Shaping an antibody against a Streptomyces DUF6409 protein

An aspartate sits just beyond the end of a helix in this target, a DUF6409 family protein from Streptomyces. It begins a short loop that continues through phenylalanine, proline and glutamate, offering both charge and greasy surface to our binder, an antibody Fv. The structures and binding changes that follow are a computational model's predictions, not observations.

The target sequence was: MAIAVIPHPPNVLAAGTVVRCWHWVDGRNLGVRKAIVLGSYSVYDPAACYWMWFYTLGPASRDEHTVCHSFPREITTVGTVEDMSERMLAKIVAGLADFPEASAVRDRAAALADHLRKARLARRR

The starting antibody was: VH: QVQLVQSGAEVKKPGASVKVSCKASGYTSNGYPIHWVRQAPGQRPEWMGWITLPLGSTKYSQKFQDRVNLTRDTSASTVFMELINLRFEDTAIYYCIRLSGNAPWGQGTLVTVSS VL: EIVLTQSPLSLPVTLGQPASISCRSSQDVTYKGLVKMLNWFQQRPGQSPRRLIYKASNRASGVPDRFSGSGSGTDFTLRISRVEAEDIGVYYCMQNLDNTLTFGQGTRLEIK

Predicted structure:
């Protein structure tokens, strides 16, 4: 695992934060979409850069992931992975299984999905 | 669609090294690792390691870790695989792979090690 | 290291008939109990492989629906419902759990 964590001012978004933000691909704006913050790093001094997963796209989409050069005004926080259903968490685990640098979010989503699954199965008994 | 284009075939002597490039066209900023595998004649593909373009993270197979170095040039959307101390058994086709969607493979780079 | 064992290694079939290829892994390839990290590739002679199936049962884009994948745990199957002439080639299963790849031995599909 090799995610670089770069210190940032207060209000830097943590991995696992769910946001709505502009989806930029090759200089084109594809509109506002939901994304999960996978991590932050500084590529451009001093602004925070976020690696985002636009998880509402289909699995064949080439646009699922992007680096987002973000100032806080361009991102609206809508929740965290802890707010997601068992079904959505399973989708997140599946989509991030191939991403070694997303382990913090992926492993957290997997633990949450497992917890919810066990609670659901216990209720059926 | 992501396309992976590799550098051309190489002929090397034992003990030399080879550096194969793999240029990714399309979406260069995503976090899918680019894997390197090789396939010797009549053999199954053999994994060597992976590298990411955005952060440059790497992982190497235990078999190759002392002889393989993976590097990247982010501005050129290119990754490189260097294999040192070449042996006759290193003769193979070397492929880069991104395991996203249709899992595109590069066209392959034949490396021939002969005296 | 996760070892994948395919059977059969050679599979002669008649055009229009079904075919099945088996892949057994030495370990469970399910990530966190949720995602089966098993792929199927087709490789024609002199060409690079193409992915047919990922995550055990998902067909890759542009792959005909006569190809299907199934299985769980350590046992996986690729099925072709009706073999066509263009299906000749070598088929590999591949696992990518924790982003470390291993391949099966390959199954050579040929027309009788």

Numbering runs sequentially along each chain rather than by an antibody scheme. H: and L: mark heavy and light chain residues, and target residues have no prefix. Each variant was compared with the parent sequence, the best design up to that point.

At the outset, L:K55 formed a salt bridge with that aspartate, D98, and L:N96 hydrogen-bonded to it. The heavy chain covered the loop through E101, while CDR-L1 lay along the neighboring helices.

We began with L:N99→S in CDR-L3, which was predicted to be tolerated, with little change in binding. Serine rested against P100 as asparagine had, suggesting that either small polar side chain could serve. The parent sequence was retained.

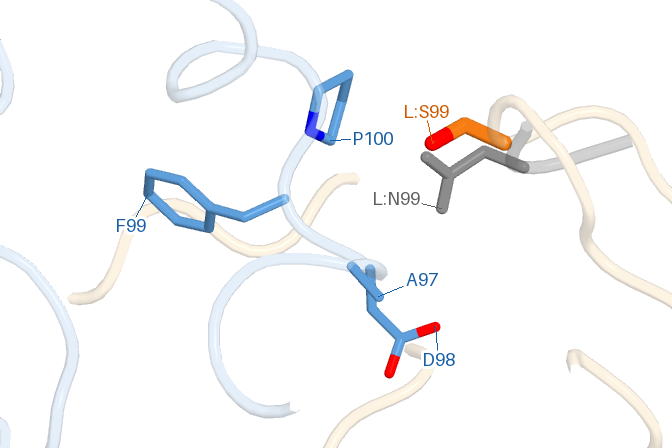
L:N99→S near A97, D98, F99 and P100, with the old side chain gray, the new one orange and target residues blue. Throughout, dashed lines are the polar contacts of just the one model drawn; the text follows the consensus of the predictions, so the two can differ.

H:Y32→E, in CDR-H1, was strongly disfavored by the calculation. The tyrosine had leaned against D98 and F99, and with glutamate the model could not place the antibody reliably. Losing an aromatic ring while bringing negative charge toward D98 was a plausible cause.

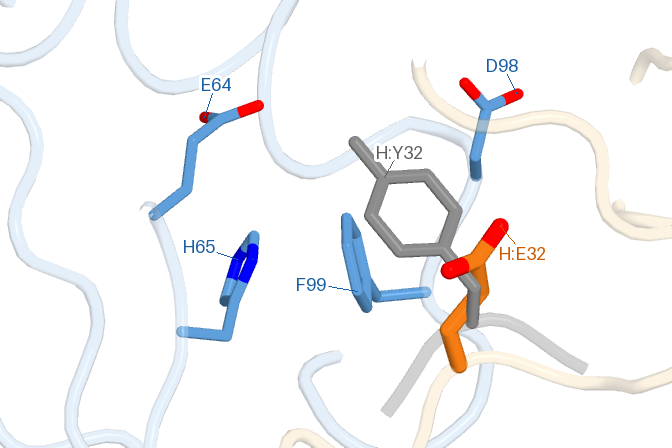
H:Y32→E, laid onto the earlier design's pose, near E64, H65, D98 and F99.

The pair H:Y32→N/L:K55→R, in CDR-H1 and CDR-L2, was predicted to diminish binding. Asparagine still touched F99 but no longer reached D98. Arginine preserved the lysine's salt bridge and its hydrogen bond to the A94 backbone. New contacts, H:N30 with F99 and L:V35 with A97, apparently did not compensate. Either substitution could have been responsible, and neither was kept.

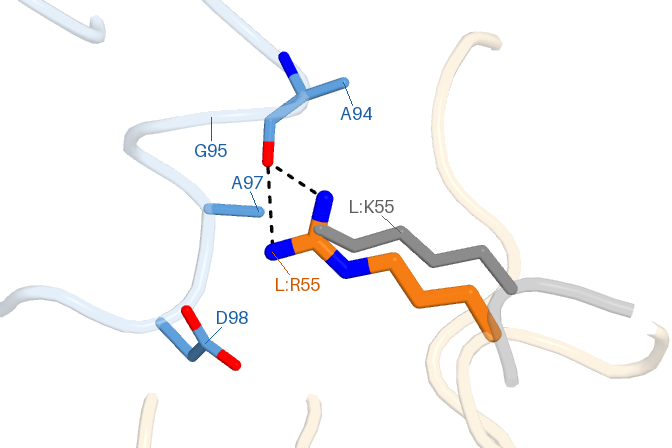
L:K55→R with A94, G95, A97 and D98.

For L:L34→R in CDR-L1, the predicted effect was severely damaging. Leucine had made a hydrophobic contact with V93, whereas the arginine variant yielded no trustworthy complex. A long, charged side chain probably suited that nonpolar helix face poorly.

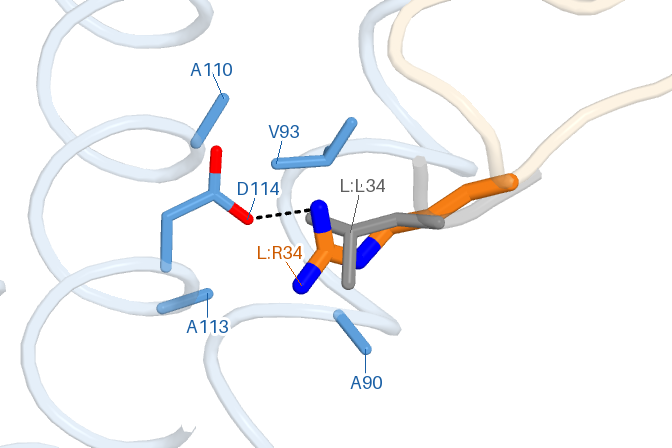
L:L34→R among A90, V93, A110, A113 and D114.

H:G31→N/H:Y32→P, adjacent substitutions in CDR-H1, were predicted to diminish binding sharply. The glycine had only grazed W51 and F99, but the tyrosine had covered D98 and F99, and the variant's binding position was uncertain. Proline removed the ring and may have distorted the loop, though its effect could not be separated from the asparagine's.

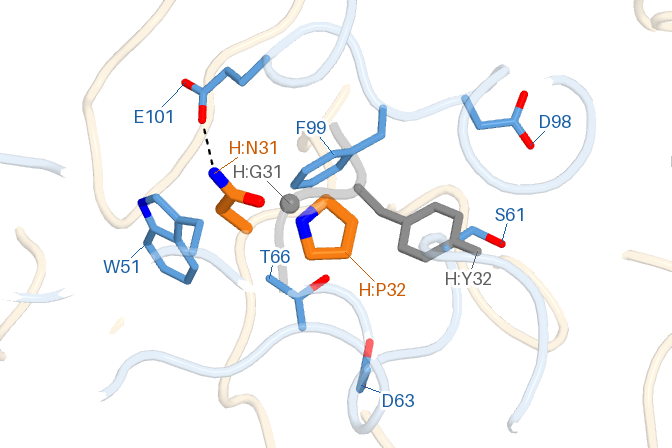
H:G31→N/H:Y32→P with W51, D63, D98, F99 and other nearby target residues.

Next came H:S57→G/H:L99→F, in CDR-H2 and CDR-H3, which left predicted binding about the same. Serine had touched and hydrogen-bonded to E101, and glycine supplied a backbone hydrogen bond instead, perhaps covering the loss. Leucine had scarcely reached D98, and phenylalanine found no lasting partner. We still had the starting sequence as parent.

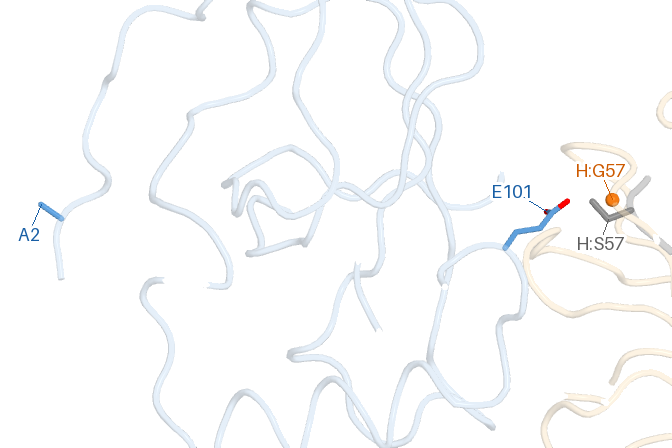
H:S57→G with A2 and E101.

L:Y31→F, in CDR-L1, was favored by the calculation. Tyrosine had lain against V93, A97 and R106 and hydrogen-bonded to R106 and D107. Phenylalanine kept the packing and gave up those bonds, while H:L55 lost touch with Y41. The contacts alone did not explain the gain, although a partly buried hydroxyl can cost more in lost hydration than its bonds repay. This variant became the parent sequence.

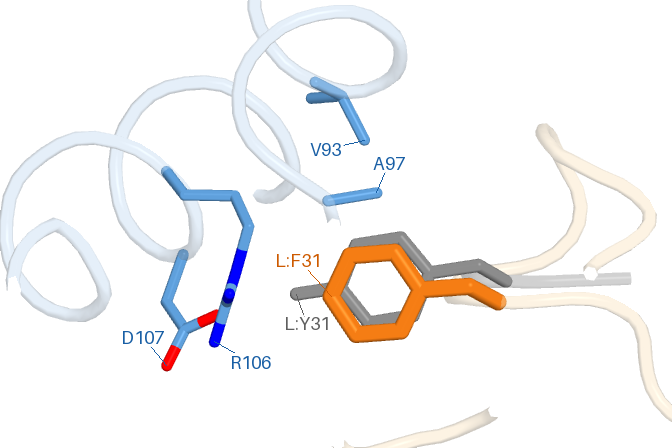
L:Y31→F beside V93, A97, R106 and D107.

With H:N30→Q in CDR-H1, the calculation was essentially indifferent. Asparagine had only brushed D63 and V67, and the longer amide made no persistent contact, so little seemed to be at stake. It was not carried forward.

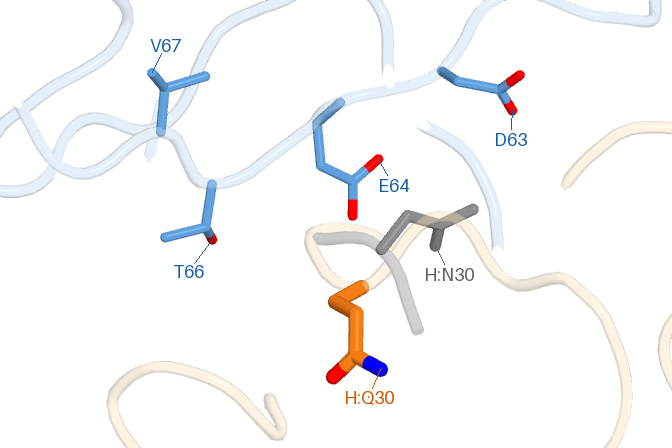
H:N30→Q near D63, E64, T66 and V67.

H:G101→S, in CDR-H3, was predicted to be tolerated, without a clear advantage. Where glycine had hardly met D63, serine hydrogen-bonded to it through both backbone and side chain. H:N30 and H:Y32 also bonded to D63, and H:L55 returned to Y41. The new bonds may merely have replaced bonds to water, and the parent sequence stood.

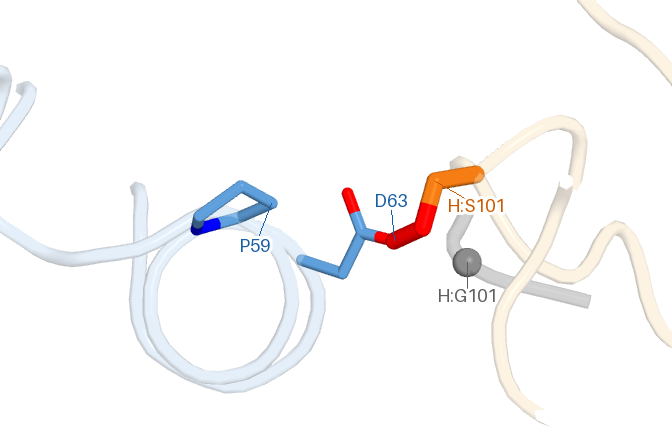
H:G101→S with P59 and D63.

Predicted binding hardly moved with H:T28→H in CDR-H1. Threonine had skimmed V25 and D26, and histidine engaged nothing consistently, as might be expected at the rim of an interface. Threonine stayed.

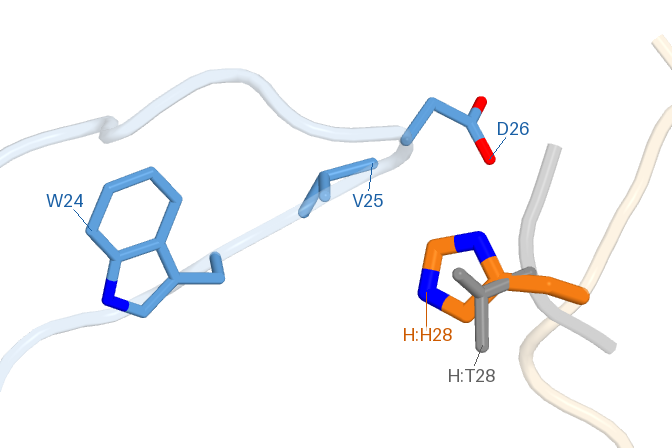
H:T28→H near W24, V25 and D26.

The calculation disfavored H:N30→D/L:K55→R. Aspartate settled against V67, which asparagine had only brushed, but it brought negative charge near D63 and E64. Arginine again kept the bonds to A94 and D98, while L:V35 lost its contact with V93. Both variants containing this arginine had fared worse, which cast suspicion on it without isolating it. The pair was dropped.

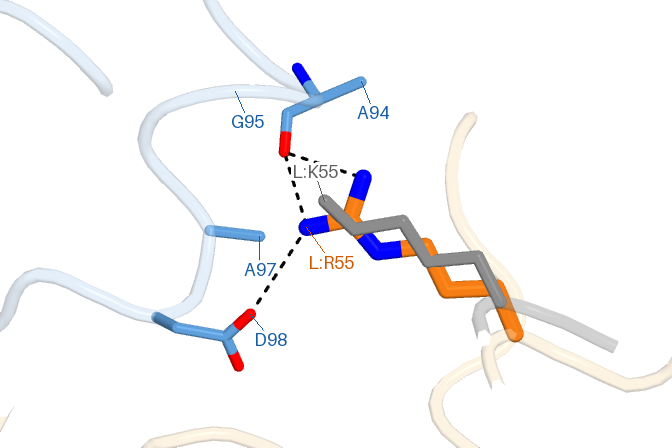
L:K55→R alongside A94, G95, A97 and D98.

L:V35→W, in CDR-L1, was predicted to be highly damaging. Valine had nestled against V93 and A94, and with tryptophan no dependable binding arrangement emerged. The indole was probably too bulky for a position so close to the helix.

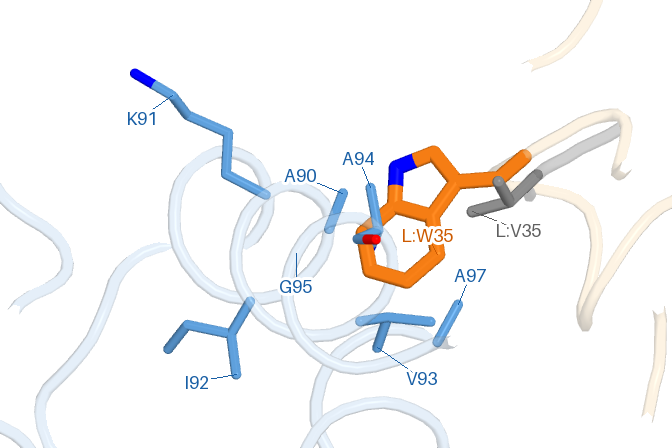
L:V35→W, laid onto the earlier design's pose, with target residues including A90, V93, A94 and A97.

H:G31→F, in CDR-H1, was predicted to boost binding. In the parent sequence, glycine had made only glancing contact with V67. The new ring lay against W51 and C68, and H:L55 regained Y41. Phenylalanine likely filled open space over the target's strands, burying hydrophobic surface that glycine could not reach. It joined L:F31 in the parent sequence.

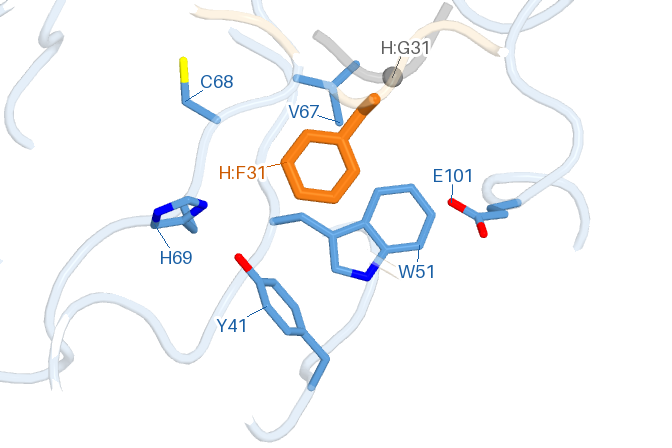
H:G31→F among Y41, W51, V67, C68, H69 and E101.

H:N30→S/H:G101→K, in CDR-H1 and CDR-H3, was predicted to be advantageous. The asparagine had lacked a stable partner, whereas serine hydrogen-bonded to E64. Lysine lay along D63, which glycine had hardly met, and bonded to it through the backbone. Elsewhere, H:V2 reached E64, H:F31 reached H69 and H:Y32 hydrogen-bonded to D63. Positive charge may have suited this acidic patch, though no salt bridge appeared there. Similar bonds to D63 had brought no gain with H:G101→S, and neither substitution could be credited alone. Both were kept.

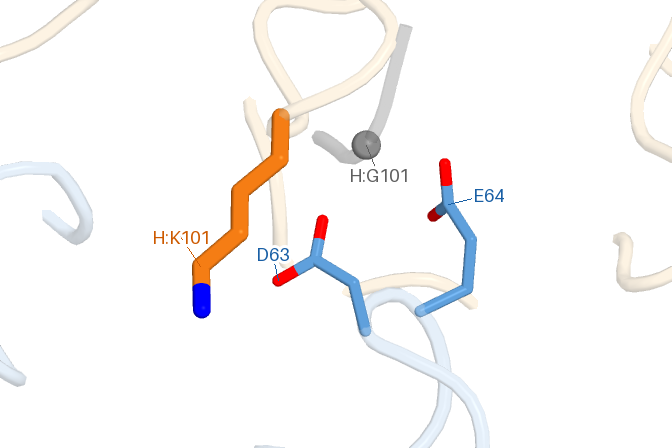
H:G101→K with D63 and E64.

That variant was the best overall, carrying H:N30→S/H:G31→F/H:G101→K/L:Y31→F. The calculation favored it over the start by a large margin and modelled its interface confidently.

Its sequence was: VH: QVQLVQSGAEVKKPGASVKVSCKASGYTSSFYPIHWVRQAPGQRPEWMGWITLPLGSTKYSQKFQDRVNLTRDTSASTVFMELINLRFEDTAIYYCIRLSKNAPWGQGTLVTVSS VL: EIVLTQSPLSLPVTLGQPASISCRSSQDVTFKGLVKMLNWFQQRPGQSPRRLIYKASNRASGVPDRFSGSGSGTDFTLRISRVEAEDIGVYYCMQNLDNTLTFGQGTRLEIK

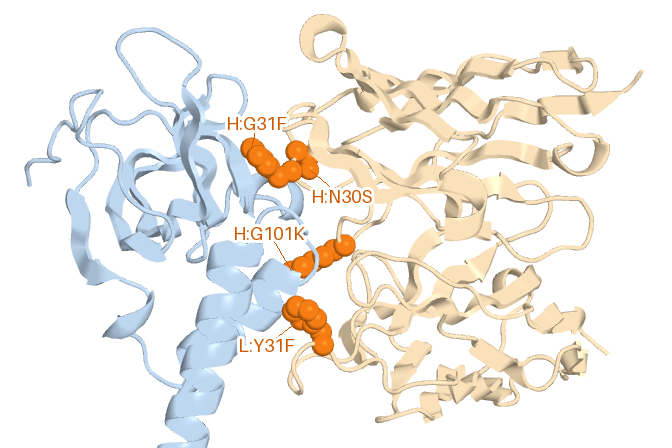
The final complex, with the target pale blue, the binder pale orange and side chains that differ from the start as orange spheres.

What, then, did this target want? The predictions favored aromatic rings in three places: phenylalanine at H:31 over W51 and C68, tyrosine at H:32 against D98 and F99, and phenylalanine rather than tyrosine at L:31 against V93, A97 and R106. Along the helix bearing V93 and A94, they favored the modest aliphatic side chains of L:L34 and L:V35.

On the polar side, the best model held D98 with L:K55 and L:N96, and E101 with H:T52 and H:S57, while H:P33 and H:W50 covered P100. Serine at H:30 together with lysine at H:101 was favored beside D63 and E64. The predictions argued against replacing H:Y32, putting arginine at L:34 or tryptophan at L:35 and, less certainly, exchanging L:K55 for arginine. Extra hydrogen bonds alone were no guarantee of better predicted binding.